The binder covers a mostly helical surface on a Rap1a/Tai family immunity protein from Paraburkholderia, where small and nonpolar side chains lie among charged ones. The target sequence may represent one domain of the protein.

Target: MKRLSCLVALSCALVSSGVAAQGLENAATFYNACKTPENLDLCAMFLAGYTSGARVQAVVSRQRELYCMPPDTTHKQKLDTVLSYMSTVPAGQTQPTASLVYKAFVRAWPCR

Starting design, a 64-residue minibinder: EEEEEEEEDEEEEERRFNRRIYRKKKAFVAQNKEEMKEALIANGLSPEEAEEIVEIFIEAFMRP

Co-folded model of the target and the binder:
Amino acid sequence: MKRLSCLVALSCALVSSGVAAQGLENAATFYNACKTPENLDLCAMFLAGYTSGARVQAVVSRQRELYCMPPDTTHKQKLDTVLSYMSTVPAGQTQPTASLVYKAFVRAWPCR
Amino acid sequence: EEEEEEEEDEEEEERRFNRRIYRKKKAFVAQNKEEMKEALIANGLSPEEAEEIVEIFIEAFMRP
Repeated sequence: MKRLSCLVALSCALVSSGVAAQGLENAATFYNACKTPENLDLCAMFLAGYTSGARVQAVVSRQRELYCMPPDTTHKQKLDTVLSYMSTVPAGQTQPTASLVYKAFVRAWPCR
Repeated sequence: EEEEEEEEDEEEEERRFNRRIYRKKKAFVAQNKEEMKEALIANGLSPEEAEEIVEIFIEAFMRP
């Protein structure tokens, strides 16, 4: 299995334990659900799992993450950053949520 | 006259949101730590590697 597969396997194990999280791996679904205040907690938890998996991958591969998020960044700031980025992506929001989240964080918090 | 009250209300709501998420993260870890280890072992990691990975994950997950 490639290193990317290890990160995906860990993320899938975490997500599969929640029924309400169905479809959030699709970016269009994430964007529409997470604009709704009723879903904000679910979406914040999803992003927490994503950022934790990215950290694990960086540590295991002895590489730095491609984004440099300040340690005081809040759950709200992370969610707002992702939603703002997704709103600028044209009708191609058929991509995986993880891909757009990663791009959003790299754009918002570039390293150096 | 009332503009600053709206800003203070939004900051308080954000603080409540962050505290609520922190509580949910704690509960998730307590409920799922062993399952995460088992999933990693099932995917070919040794128990020692799985424990190390889960510890790294939890440290990152519990950050805001």

All structures here are predicted, and every outcome is computed from them rather than measured.

The binder's first helix lies across target residues L40, D41, A44 and M45 and the neighbouring T74, H75 and K76. Its second helix follows the target from A48 to V59. Each round mutates the reference, meaning the best design so far, and is compared with it.

Round 1. What does R20E do in the binder's first helix?

Prediction: R20E is expected to be harmful. R20 forms a salt bridge with target D41, whereas glutamate finds no lasting partner and may be repelled by that carboxylate. Binder F17 also loses contact with target H75 and K76.

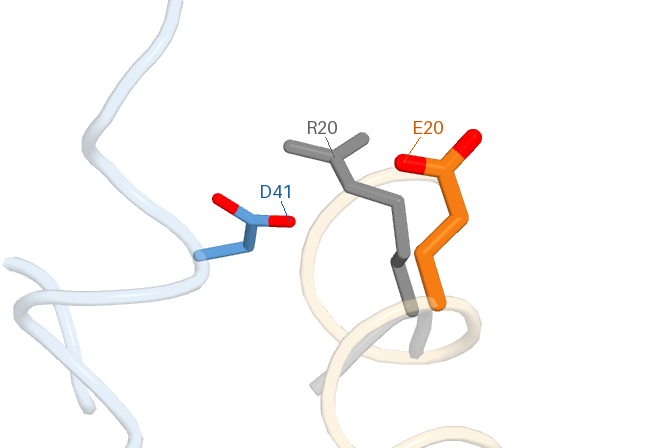
R20E beside target D41, with the old side chain gray, the new one orange and the target residue blue. Each close-up shows one of several predicted models, with close polar atoms joined by dashes; the discussion ignores those that don't recur across predictions.

Round 2. How does I21R fare, one position along?

Prediction: I21R is predicted to be severely damaging. I21 rests against target D41, A44 and H75, but the arginine variant cannot be placed reliably on the target. A long, charged side chain probably fits this space poorly.

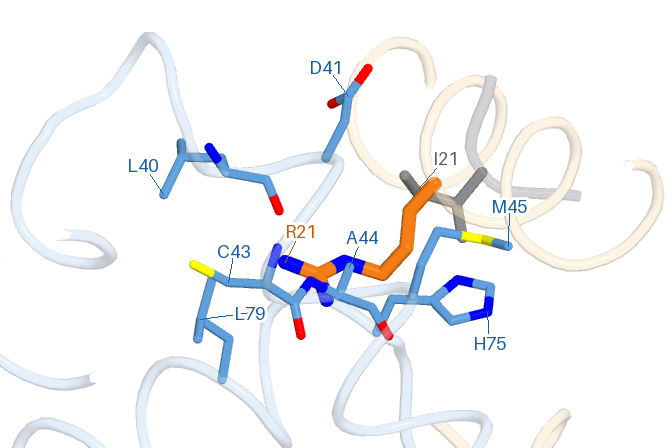
I21R laid onto the earlier pose, among target residues including D41, A44 and H75.

Round 3. What follows from R20E/F61Y, one mutation in each helix?

Prediction: The pair is modelled as very harmful. The salt bridge to target D41 disappears again, while Y61 keeps the phenylalanine's contacts with target A48, G49 and S52. Since R20E alone costs less, the added hydroxyl seems unfavorable, though the contacts at 61 do not show why.

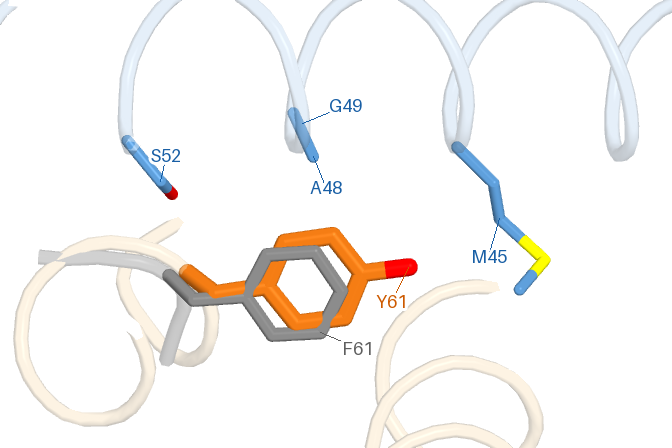
F61Y with target M45, A48, G49 and S52.

Round 4. What if F61M replaces that ring with a flexible chain?

Prediction: F61M is predicted to be helpful and joins the reference. Methionine keeps contact with target A48 and S52, including the backbone hydrogen bond to S52, but leaves G49. Binder N18 gains contact with target T74, while binder I53 and P64 lose their links to target V56 and K78. This exchange does not clearly explain the gain.

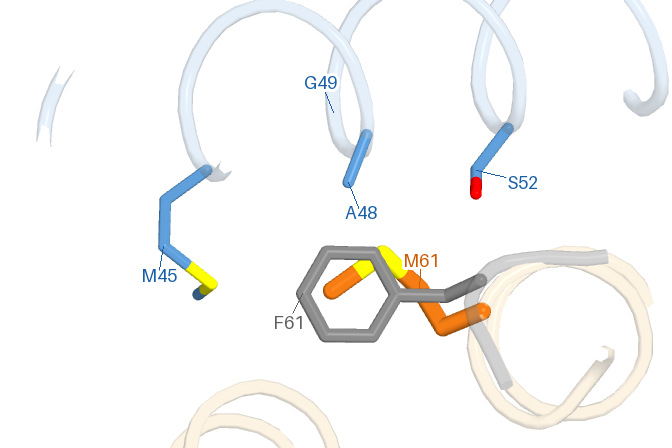
F61M with target M45, A48, G49 and S52.

Round 5. How does the same substitution work a turn earlier, as F57M?

Prediction: Here the computed effect is harmful. M57 still meets target S52 and V56, but binder E14 loses its hydrogen bond to target T74, and binder F28 leaves target M45. The rigid ring may help seat the whole binder.

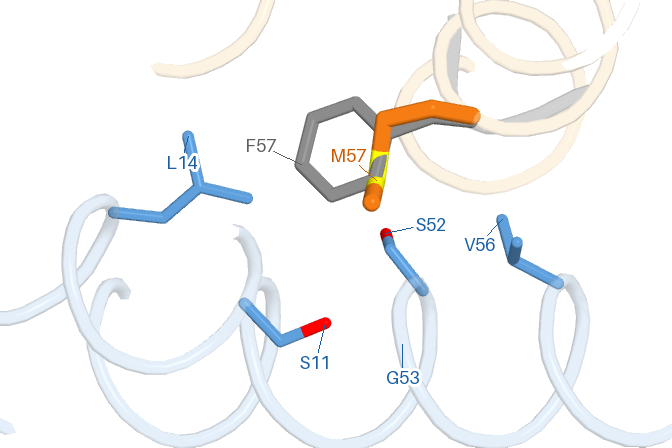
F57M near target S52, G53 and V56, with the old binder laid onto the new pose.

Round 6. And a branched side chain there, F57I?

Prediction: F57I is also expected to be damaging. Isoleucine reaches target V56 but not S52, and binder M61 loses both its contact with target A48 and its backbone hydrogen bond to S52. Being hydrophobic is apparently not enough at 57.

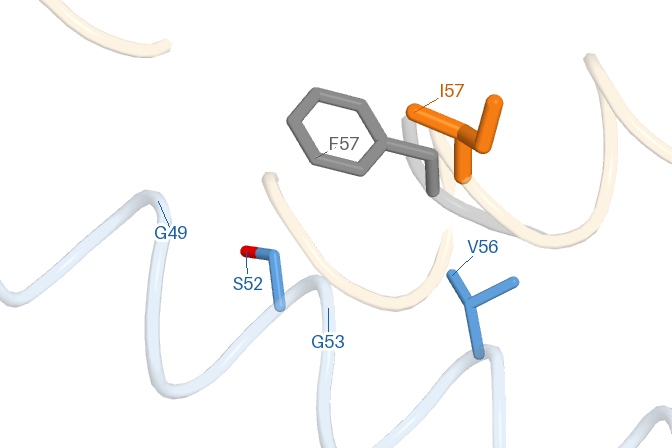
F57I with target G49, S52, G53 and V56.

Round 7. What comes of D9S, early in the first helix?

Prediction: D9S is predicted to be harmless, without improving on the reference. Neither side chain engages the target steadily, which probably explains why removing the charge matters little.

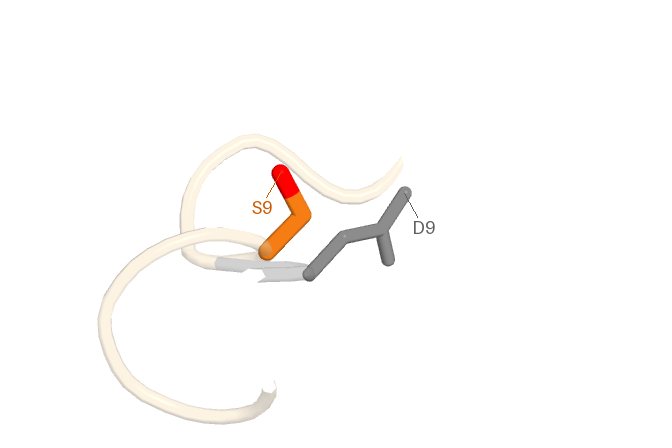
D9S, with no target residue close enough to draw.

Round 8. How does F28L/M61F compare with the reference?

Prediction: Together they are modelled as highly damaging. In the first helix, F28 lies against target M45, whereas leucine only grazes M45 and L14. The restored F61 adds contacts with target M45 and G49. Undoing round 4 should account for some of the loss, but its size suggests that shrinking residue 28 contributes.

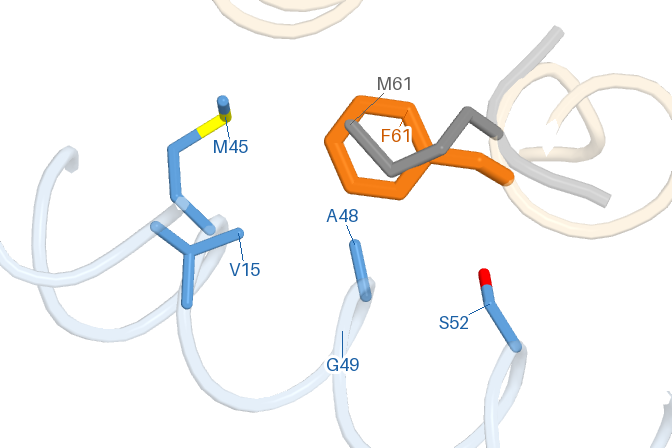
M61F near target M45, A48, G49 and S52, with the old binder laid onto the new pose.

Round 9. What happens when I21L moves a side-chain branch?

Prediction: I21L is predicted to be harmful. Leucine retains target A44 and H75 but trades D41 for M45. Binder E14 loses target T74 and K76, and binder F17 loses target A44. Because the two side chains are isomers, shape is the likely cause.

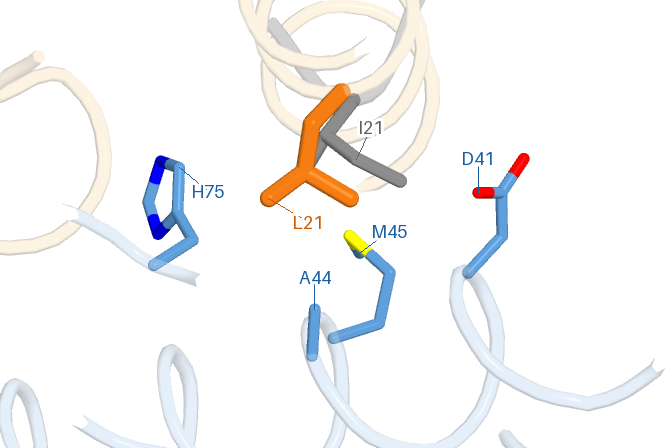
I21L with target D41, A44, M45 and H75, the old binder laid onto the new pose.

Round 10. What is the effect of F17A/F57L?

Prediction: Severe damage is expected. F17 spans target L40, D41, A44, H75 and K76, and F57 covers target S52 and V56. Without these rings, no dependable binding arrangement emerges. Lost packing on both helices is a plausible reason, but neither mutation can be blamed separately.

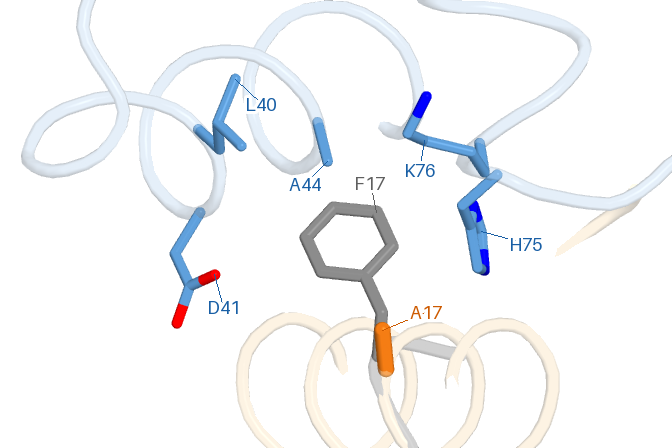
F17A laid onto the earlier pose, with target L40, D41, A44, H75 and K76.

Round 11. What is the effect of F17W/M61F?

Prediction: This pair is predicted to be advantageous and becomes the reference. W17 keeps the packing against target L40, A44, H75 and K76 and forms a hydrogen bond to D41, presumably through the indole NH that phenylalanine lacks. F61 adds target M45 and G49, and binder P64 regains its backbone hydrogen bond to target K78. With 61 restored, F17W is the only difference from the start, so the gain over that design belongs to tryptophan.

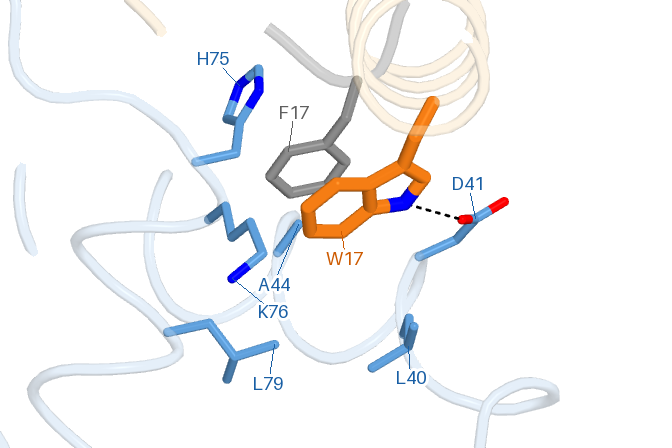
F17W among target L40, D41, A44, H75, K76 and L79.

Round 12. With W17 in place, how does I21D fare?

Prediction: I21D is computed to be very harmful. The isoleucine's packing against target D41, A44 and H75 gives way to an uncertain placement of the binder. Aspartate removes nonpolar surface and would probably put one negative charge beside another, target D41.

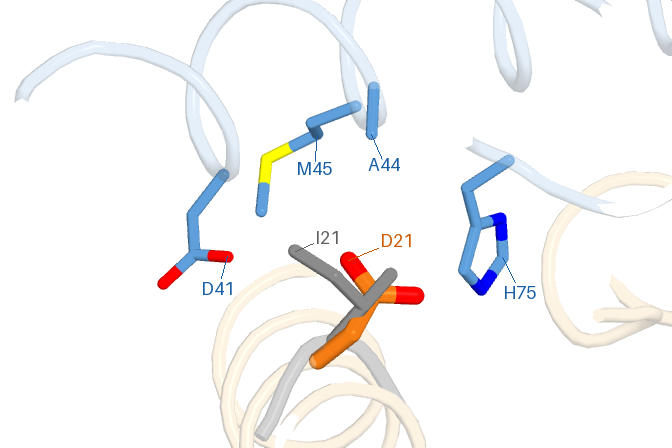
I21D with target D41, A44, M45 and H75.

Round 13. What does E38Q/N43Q do, late in the first helix?

Prediction: The pair is expected to be tolerated, and the reference stands. Residue 38 has no stable target contact in either form, and Q43 gives up only a glancing touch on target S5 and A9.

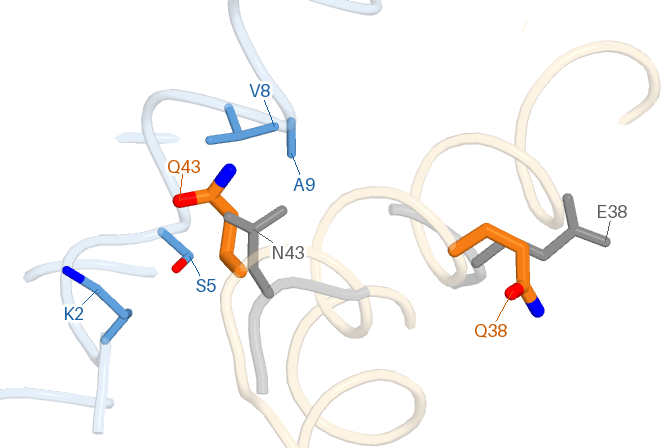
E38Q/N43Q with target K2, S5, V8 and A9.

Round 14. What about K25N, in the middle of that helix?

Prediction: K25N is predicted to be damaging. Lysine lies along target M45 and forms a hydrogen bond to H75, while asparagine scarcely reaches either. Binder F28 and F61 also lose target M45, and binder N18 loses its hydrogen bond to target H75. Lysine's length probably lets it serve both partners.

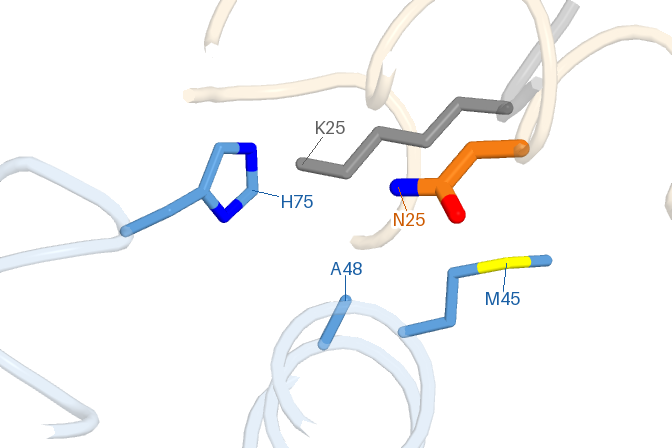
K25N with target M45, A48 and H75.

Round 15. How does N43Q behave alone?

Prediction: N43Q is modelled as neutral and is not kept. The faint contact with target S5 and A9 vanishes again, suggesting that it contributes little.

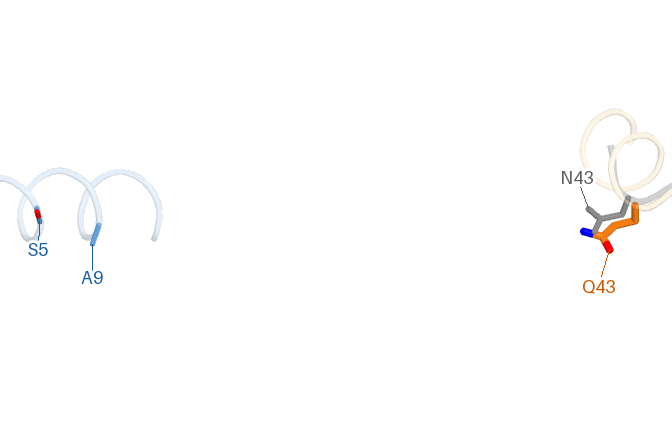
N43Q with target S5 and A9.

Round 16. What results from R16L/I58V, one in each helix?

Prediction: The combination is predicted to be harmless, leaving the reference unchanged. Although these positions adjoin binder W17 and F57, neither holds a target contact before or after. Consecutive side chains in a helix point in different directions, which likely explains the tolerance.

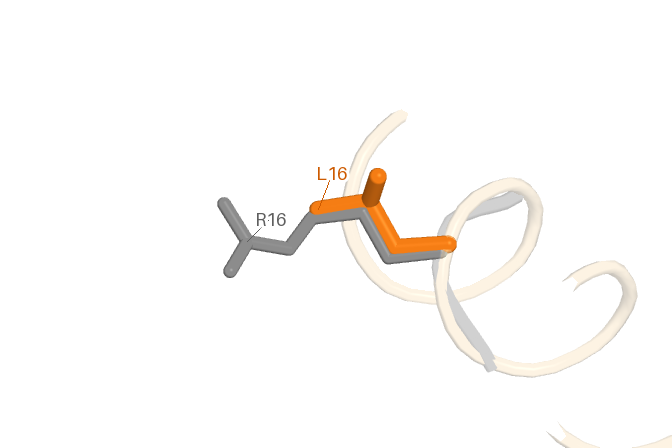
R16L, with no target residue close enough to draw.

Round 17. What does E1D/N43Q change?

Prediction: The pair is expected to be tolerated, with no gain, and is not adopted. Residue 1, in the binder's terminal loop, has no steady partner as either acid, and Q43 again loses only the light touch on target S5 and A9.

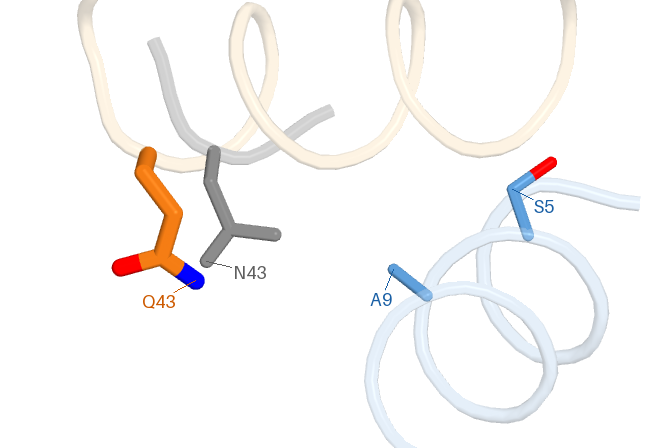
N43Q near target S5 and A9.

The best design overall is the reference from round 11. It differs from the start only by F17W, yet is predicted to be far better, with a confidently modelled interface.

Final design: EEEEEEEEDEEEEERRWNRRIYRKKKAFVAQNKEEMKEALIANGLSPEEAEEIVEIFIEAFMRP

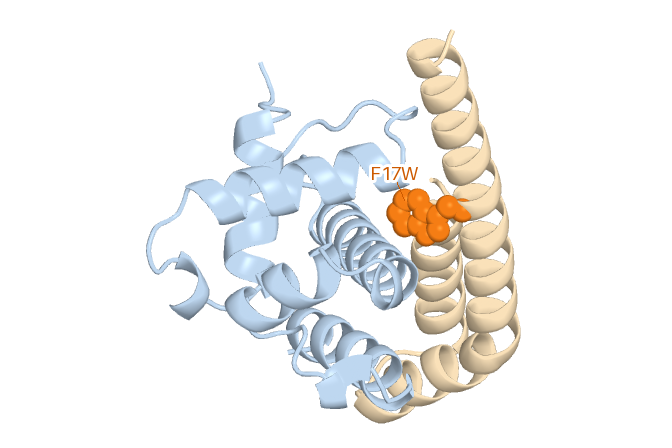
The final complex, with the target pale blue, the binder pale orange and the F17W side chain as orange spheres.

The predictions favor a first helix fitted closely around target D41, A44, M45 and H75. On the binder, that means tryptophan at 17, combining broad packing with a hydrogen bond, and isoleucine at 21, where even leucine falls short. Binder R20 and K24 form salt bridges with target D41, though only R20 is tested. The long K25 links target M45 and H75, and a ring at 28 appears useful against M45.

On the second helix, the predictions favor phenylalanine at 57, over target S52 and V56, and a nonpolar residue at 61. Methionine does better than phenylalanine at 61 alongside F17 but is untested with W17, and tyrosine looks unfavorable. They argue against an acid at 20, either charge at 21, a shorter side chain at 25 and giving up the rings at 17 and 57. The mutations tried at binder positions 1, 9, 16, 38, 43 and 58 make little predicted difference.